Exploring Nanobody Mutations Against a DUF3168 Protein

Our target is a DUF3168 domain-containing protein from Bacillales.

The target sequence: MNFEEALTAELSSLPGLADKVYPLNAPEGTPAPYIIYVSSEGLQDKSLKGYHSSKEVPCEINIFTDSYAGLKDLTQQVITKLVSFQSRNIGHSGPFIQNFTYEKPVELYENQVSLYRCLIEGIFKF

The starting nanobody, numbered sequentially rather than by an antibody scheme: QVQLQESGGGLVQAGGSLRLSCAASGNIFSTNVMGWYRQAPGKEREFVAAISVSGITMYADSVKGRFTISRDNAKNTVYLQMNSLKPEDTAVYYCASLLLGYWGQGTQVTVSS

This is the structural model for those sequences.
């Protein structure tokens, strides 16, 4: 299981997120809650070949909910889950996560879709 | 009202270069993942490149090393620099705001042999 598959599997285990975690974009009309993420796995590929077994993967995780209270609750569950990755394999036989760090989450209201959004910018080392 | 406006398409010979631009409404650009997709006649729309809020870039394998995506947040514009163009790059290229699901009307790129 690669990093993105493992991340998707782990986040999909949270309440309300089964089949609700998407790379890059979600189908139009996807009901909240859902997650869209972007990872930089391609940016690290060449720098890790030949002399290092680990890589750093920047990732942006976007949480969408239909209420502010729901956003706060789900954001905390997502952060707790991401922090839990440290010092273990994620998903089903996915990569071993050495470290995870993240910037202060940014909360937004997306008028265009009438949803609350939280952006988490993080870096996985594995 | 959200609008995405592509420009820079046209006819070019194989081996040539084009630069596509996409101007976006300000309220959706600076906090969003911007990208390019393309659709050739009789084919499904396929991913080309994306650039995230913080500058994370992603590329389809078919364009890696030839195409470069970039963004200018001050101008609310995303660019696709296309080098070493091949006839198989012929398609309508669509700009997208990926987190919100908005798409432009597309610009035609035709690469002749």
């Amino acid at each position: 299981m690669n990093f993105e598959e493992a991340l998707t599997a782990e986040l999909s285990s949270l309440p309300g997120l089964a089949d609700k975690v998407y790379p890059l974009n979600a189908p139009e009309g996807t009901p909240a809650p859902y997650i869209i993420y972007v990872s930089s796995e391609g940016l690290q590929d060449k720098s890790l070949k030949g002399y290092h077994s680990s890589k750093e993967v920047p990732c942006e995780i976007n949480i969408f909910t239909d209420s502010y209270a729901g956003l706060k609750d789900l954001t905390q569950q997502v952060i707790t889950k991401l922090v839990s990755f440290q010092s273990r394999n994620i998903g089903h036989s996915g990569p071993f996560i050495q470290n995870f760090t993240y910037e202060k989450p940014v909360e937004l209201y997306e008028n265009q879709v009438s949803l609350y959004r939280c952006l988490i910018e993080g870096i996985f080392k594995f | 009202q959200v609008q995405l406006q592509e420009s820079g398409g046209g006819l070019v010979q194989a081996g040539g270069s084009l630069r596509l631009s996409c101007a976006a409404s300000g309220n959706i650009f600076s906090t969003n993942v911007m990208g390019w997709y393309r659709q050739a006649p009789g084919k499904e729309r396929e991913f080309v490149a994306a650039i995230s809020v913080s500058g994370i870039t992603m590329y389809a394998d078919s364009v890696k090393g030839r195409f470069t995506i970039s963004r200018d947040n001050a101008k609310n514009t995303v660019y696709l620099q296309m080098n070493s163009l091949k006839p198989e790059d012929t398609a309508v290229y669509y700009c997208a705001s990926l987190l919100l699901g908005y798409w432009g009307q597309g610009t035609q790129v035709t690469v002749s042999s």

Every structure and binding outcome here is computed, not measured.

We begin with proline in place of the binder's Ile56 and serine in place of Thr57, both in CDR2. Ile56 lies across the target's strands, touching Val38 to Ser40 and Pro58 to Glu60, while Thr57 has no steady partner. This variant is predicted to engage the target far less strongly than the starting design, our baseline. No reliable pose emerges. Proline may cover the strands poorly or distort the loop.

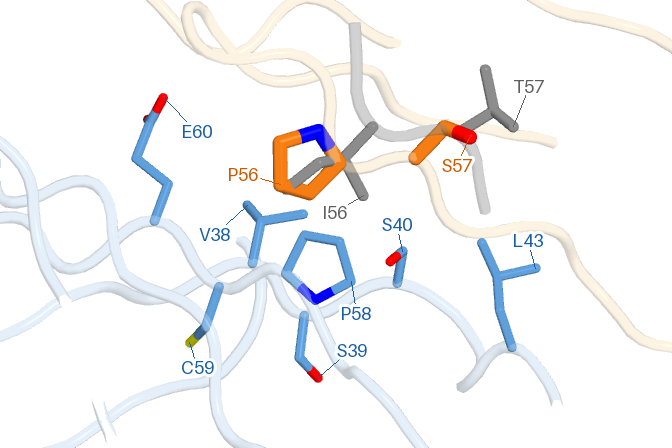
Proline at 56 and serine at 57 near the target's Val38 and Pro58, with old side chains gray, new ones orange and target residues blue. Each close-up shows one of several predicted models, with close polar atoms joined by dashes; some don't hold up in repeat predictions, and the text doesn't count them.

In CDR3, we try phenylalanine in place of Leu99 and arginine in place of Leu100. Leu99 touches the target's Ile36 and Asn62, and Leu100 its Glu110, Gln112 and Val113. In terms of predicted binding, this is a large step backward. The ring reaches the target's Phe64 and Arg117 too, but the arginine turns toward its Glu28, and the binder's Val2 and Tyr102 lose contacts with its Gln112. Vacating the leucine's patch may outweigh the gains.

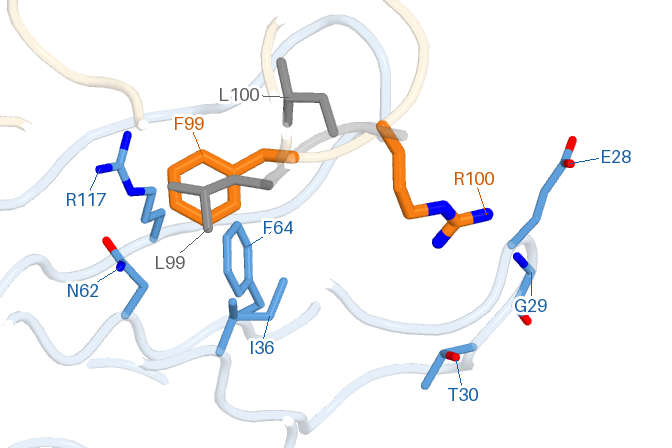
Phenylalanine at 99 and arginine at 100, with the target's Glu28, Ile36 and Phe64.

Next we put leucine in place of Ala50, which grazes the target's Leu24, and threonine in place of Leu99, over its Ile36 and Asn62. Following these mutations, predicted binding is sharply reduced. The model cannot settle on a complex, so crowding at 50 and lost nonpolar surface at 99 remain guesses.

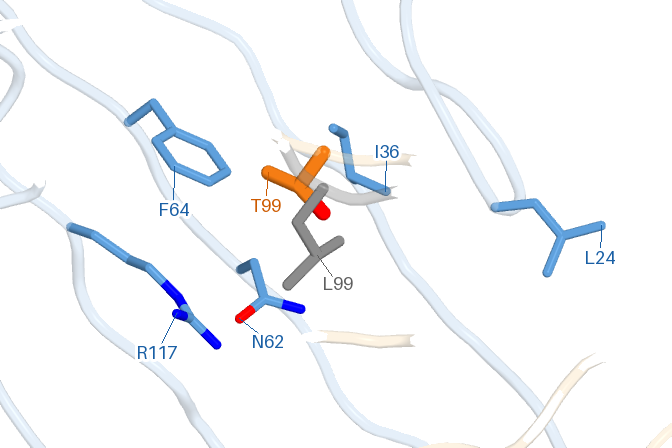
Threonine at 99, overlaid on the baseline pose near the target's Ile36 and Asn62.

Now consider aspartate in place of Ser54, which hydrogen-bonds to the target's Glu60, and valine in place of the strand-covering Ile56. Put simply, the binder is expected to stick far less tightly. Its placement is uncertain. Aspartate could repel the glutamate, and valine offers less surface.

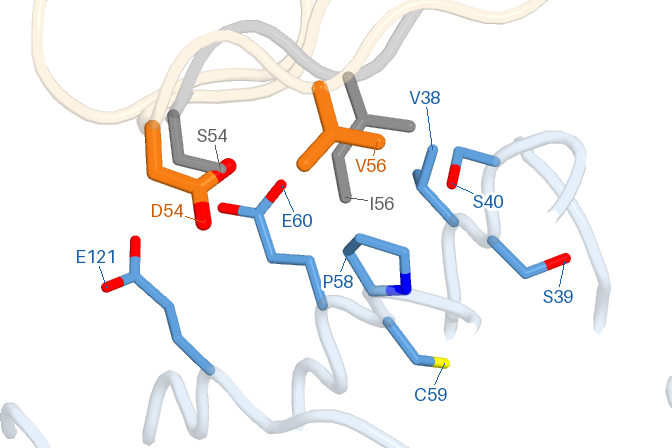
Aspartate at 54 and valine at 56, with the target's Pro58 and Glu60.

Then come glycine in place of Thr31, in CDR1, and phenylalanine in place of Met58, in CDR2. Thr31 meets the target's Leu108 and Arg117, and Met58 its Leu24 and Val38. What happens to predicted binding is that it drops steeply. There is no dependable structure to inspect, but glycine might loosen its loop, and a rigid ring might fit worse than flexible methionine.

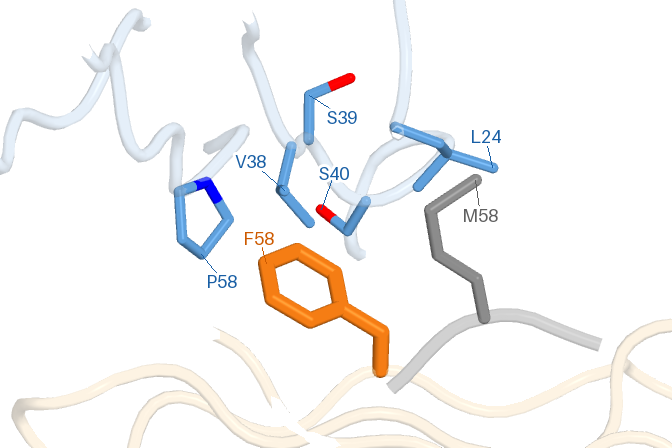
Phenylalanine at 58, with the target's Leu24 and Val38.

The next design has isoleucine in place of Thr57, which makes no lasting target contact. This variant is predicted to engage the target more strongly, and it becomes the baseline. The isoleucine finds no steady partner either. Elsewhere, the binder's Leu98 gains the target's Asn25, while CDR2 loses a contact and a backbone hydrogen bond. The contacts do not explain the gain, which may reflect how the loop sits.

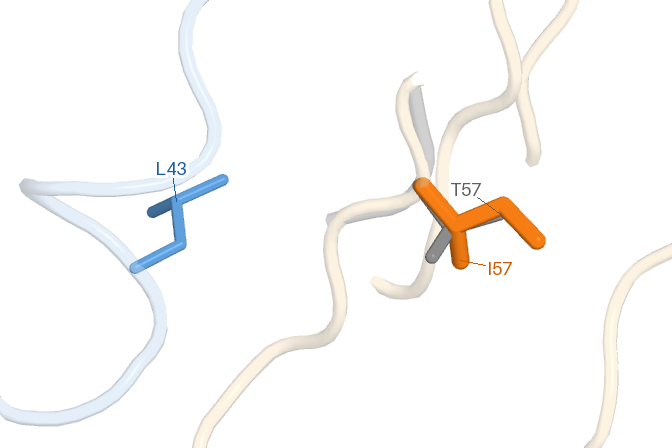
Isoleucine at 57, with the target's Leu43.

To this we add tyrosine in place of Thr31 and aspartate in place of Val53. Thr31 touches the target's Leu108 and hydrogen-bonds to its Arg117 through backbone and side chain, while Val53 skims its Glu60. In terms of predicted binding, this is an improvement, and both mutations carry forward. Tyrosine keeps the Leu108 contact and the backbone bond, and aspartate stays at the margin. Neither offers an obvious explanation, and we cannot divide the credit.

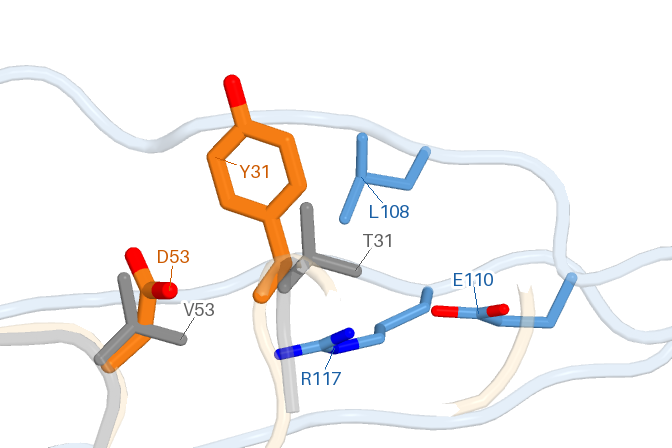
The design with tyrosine at 31 and aspartate at 53, showing the target's Leu108 and Arg117.

Now we try isoleucine in place of Ser52, which hydrogen-bonds to the target's Glu60, and arginine in place of Leu100, which rests against its Glu110 and Val113. Following these mutations, predicted binding is greatly reduced. No trustworthy pose is found. Isoleucine cannot make serine's side-chain bond, and arginine may suit the leucine's site poorly.

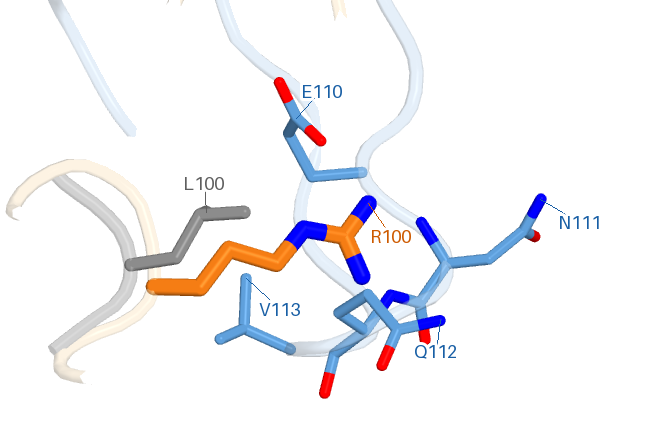
Arginine at 100, overlaid on the baseline pose near the target's Glu110 and Val113.

What about lysine alone in place of Leu100, at that same patch? Put simply, the binder is expected to stick less tightly. Lysine forms a salt bridge with the target's Glu110, but sits near its positively charged Arg117 and gives up its Val113. Repulsion and lost nonpolar contact probably outweigh the ion pair.

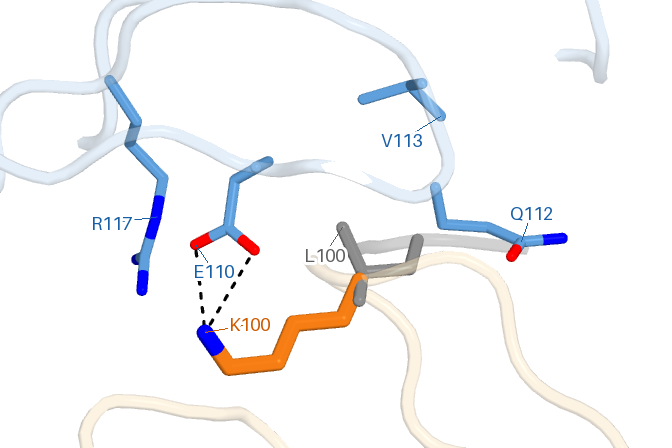
Lysine at 100, with the target's Glu110, Val113 and Arg117.

Next come serine in place of Asp53, at the fringe of the target's Glu60, and isoleucine in place of Leu99, over its Ile36 and Asn62. What happens to predicted binding is that it goes down. Serine stays peripheral. Isoleucine adds the target's Phe64, but the binder's Leu100 loses the target's Val113, so the different branching may unsettle its neighbor.

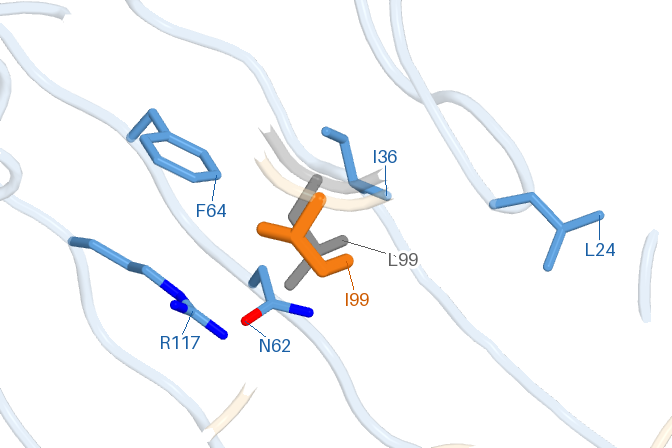
Isoleucine at 99, with the target's Ile36, Asn62 and Phe64.

We turn to arginine in place of the binder's Tyr59, which has no regular partner, and isoleucine in place of Leu98, which touches the target's Leu24. This variant is predicted to engage the target about as strongly as the baseline, which we keep. Arginine makes no steady contact, while isoleucine holds the target's Leu24 and adds its Asn25. A similar nonpolar side chain seems tolerable at 98.

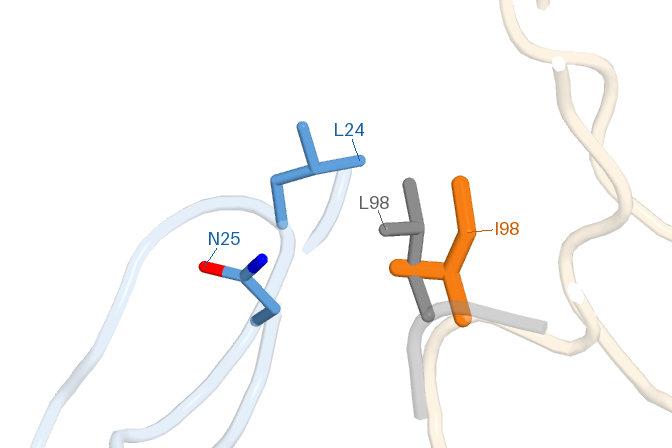
Isoleucine at 98, with the target's Leu24 and Asn25.

Now take threonine in place of Ile56, on the target's strands, and proline in place of Leu99, by its Ile36 and Asn62. In terms of predicted binding, this is a step backward. The pose shifts. Proline adds the target's Phe64 and Arg117, but threonine retains only its Pro58, and the binder's Ser52 loses its bond to the target's Glu60. A weakened CDR2 hold is a plausible cause.

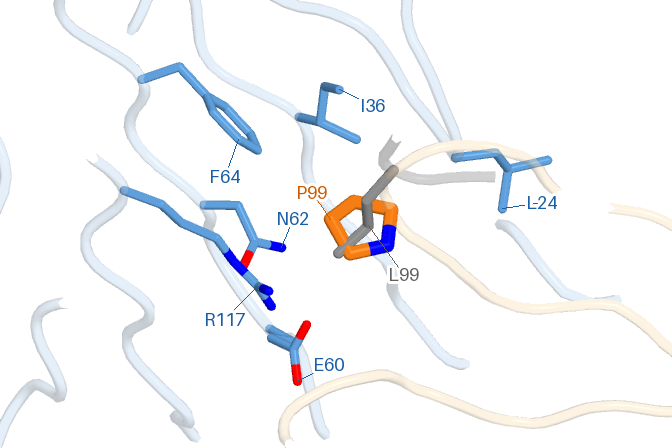
Proline at 99, with the target's Ile36, Asn62, Phe64 and Arg117.

Next is tryptophan in place of Leu100, against the target's Glu110 and Val113. Following this mutation, predicted binding is strongly reduced. Tryptophan keeps both partners and reaches the target's Phe64, yet the binder's Val33 and Leu99 lose the target's Val38 and Asn62, respectively. The bulky ring probably nudges the rest of the interface out of place.

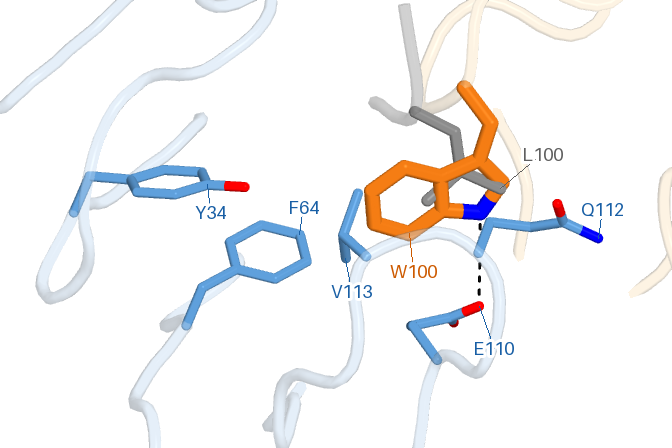
Tryptophan at 100, with the target's Phe64, Glu110 and Val113.

Back in CDR2, we put glutamine in place of Ser52, bonded to the target's Glu60, and tryptophan in place of the strand-covering Ile56. Put simply, the binder is expected to stick much less tightly. Glutamine still bonds to Glu60, but tryptophan touches only the target's Pro58, and the binder's Phe47 leaves the target's Leu24. Shape seems to matter more here than sheer size.

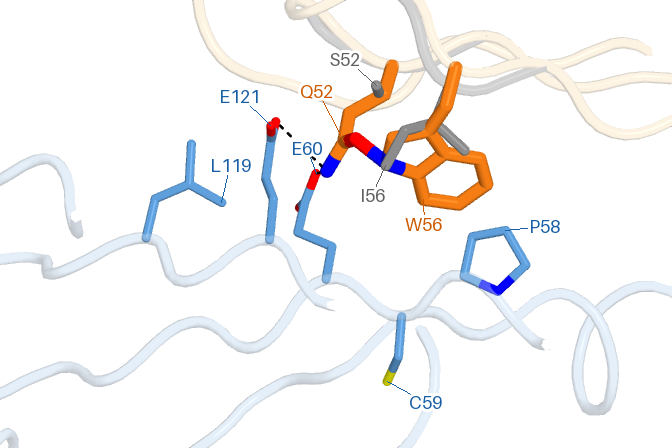
Glutamine at 52 and tryptophan at 56 near the target's Pro58 and Glu60, with the old binder overlaid on the new pose.

Then we try tyrosine in place of Asp53, which brushes the target's Glu60, and histidine in place of Leu98, against its Leu24. What happens to predicted binding is that it falls a long way. Tyrosine stays marginal and histidine keeps the Leu24 contact, though the binder's Leu100 loses the target's Val113. Histidine's polarity may be a poor match, but the contacts hardly explain so large a drop.

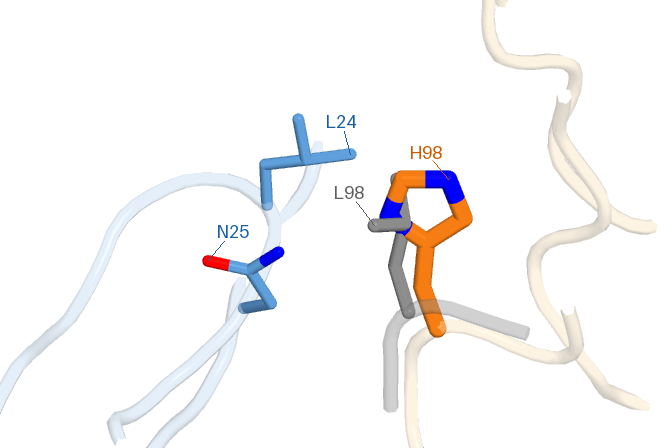
Histidine at 98, with the target's Leu24 and Asn25.

The next design has threonine in place of Tyr31 and isoleucine in place of Tyr102, in CDR3. Tyr31 meets the target's Leu108 and Arg117, while Tyr102 both touches and hydrogen-bonds to its Gln112. This variant is predicted to engage the target more strongly and becomes the baseline. Threonine gives up Leu108 but restores the side-chain bond to Arg117, and isoleucine touches Gln112 without a hydrogen bond. The restored bond may help, though either mutation could be responsible.

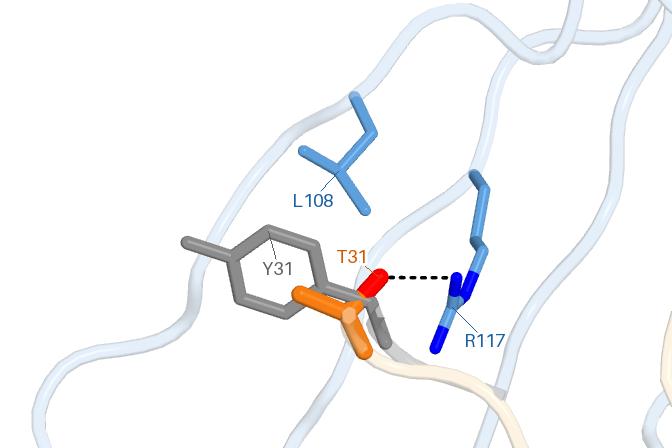
Threonine at 31, with the target's Leu108 and Arg117.

From there we try asparagine in place of Leu98, which touches the target's Leu24 and Asn25, and tyrosine in place of Ile102, beside its Gln112. In terms of predicted binding, this is a large step backward. The binder shifts, asparagine moves to the target's Ile36 and Phe64, and tyrosine bonds to the backbone of its Gln112. The binder's Ser52 and Ser54 both lose their bonds to the target's Glu60. Since earlier baselines accommodated Tyr102, the polar residue at 98 is the likelier cause.

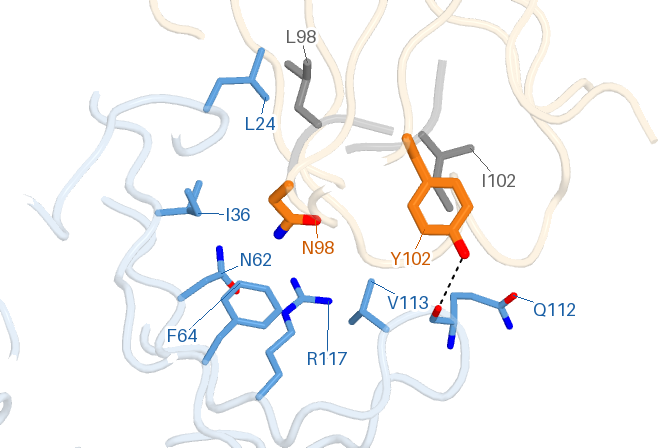
Asparagine at 98 and tyrosine at 102, with the target's Leu24, Ile36 and Gln112.

Now consider serine in place of Thr31, bonded to the target's Arg117, and methionine in place of Leu99, over its Ile36 and Asn62. Following these mutations, predicted binding is sharply reduced. Serine keeps only the backbone bond, while methionine retains leucine's partners and reaches Arg117. Tyrosine at 31 managed without the side-chain bond, so that loss alone is an incomplete explanation.

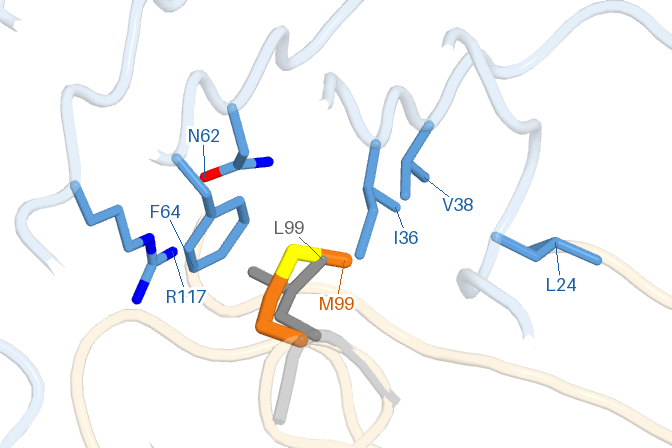
Methionine at 99, with the target's Ile36, Asn62 and Arg117.

Our best design therefore carries aspartate in place of Val53, isoleucine in place of Thr57 and isoleucine in place of Tyr102. It is predicted to bind far better than the start, with a confidently modelled interface.

Its sequence: QVQLQESGGGLVQAGGSLRLSCAASGNIFSTNVMGWYRQAPGKEREFVAAISDSGIIMYADSVKGRFTISRDNAKNTVYLQMNSLKPEDTAVYYCASLLLGIWGQGTQVTVSS

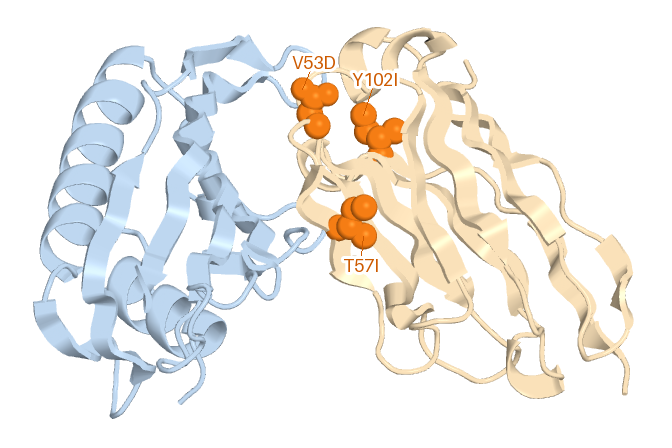
The final complex, with the target pale blue, the binder pale orange and side chains that differ from the start as orange spheres.

So what does this target want? The predictions favor medium-sized nonpolar side chains on the binder: Ile56 across the strands, Met58 at the target's Leu24 and Val38, leucine or isoleucine at 98 against its Leu24, Leu99 over its Ile36 and Asn62, and Leu100 by its Glu110 and Val113. Around these, they favor small hydroxyl-bearing residues, with Ser52 and Ser54 bonding to the target's Glu60 and Thr31 to its Arg117. The binder's Asp53, Ile57 and Ile102 belong in the favored combination, though only Ile57 was tested alone.

The clearest things to avoid are positive charge or a bulky ring at binder position 100. Paired mutations also argue, less directly, against replacing Ile56 or Leu99 and against polar residues at 98. In these predictions, an extra contact is seldom worth disturbing the fit of its neighbors.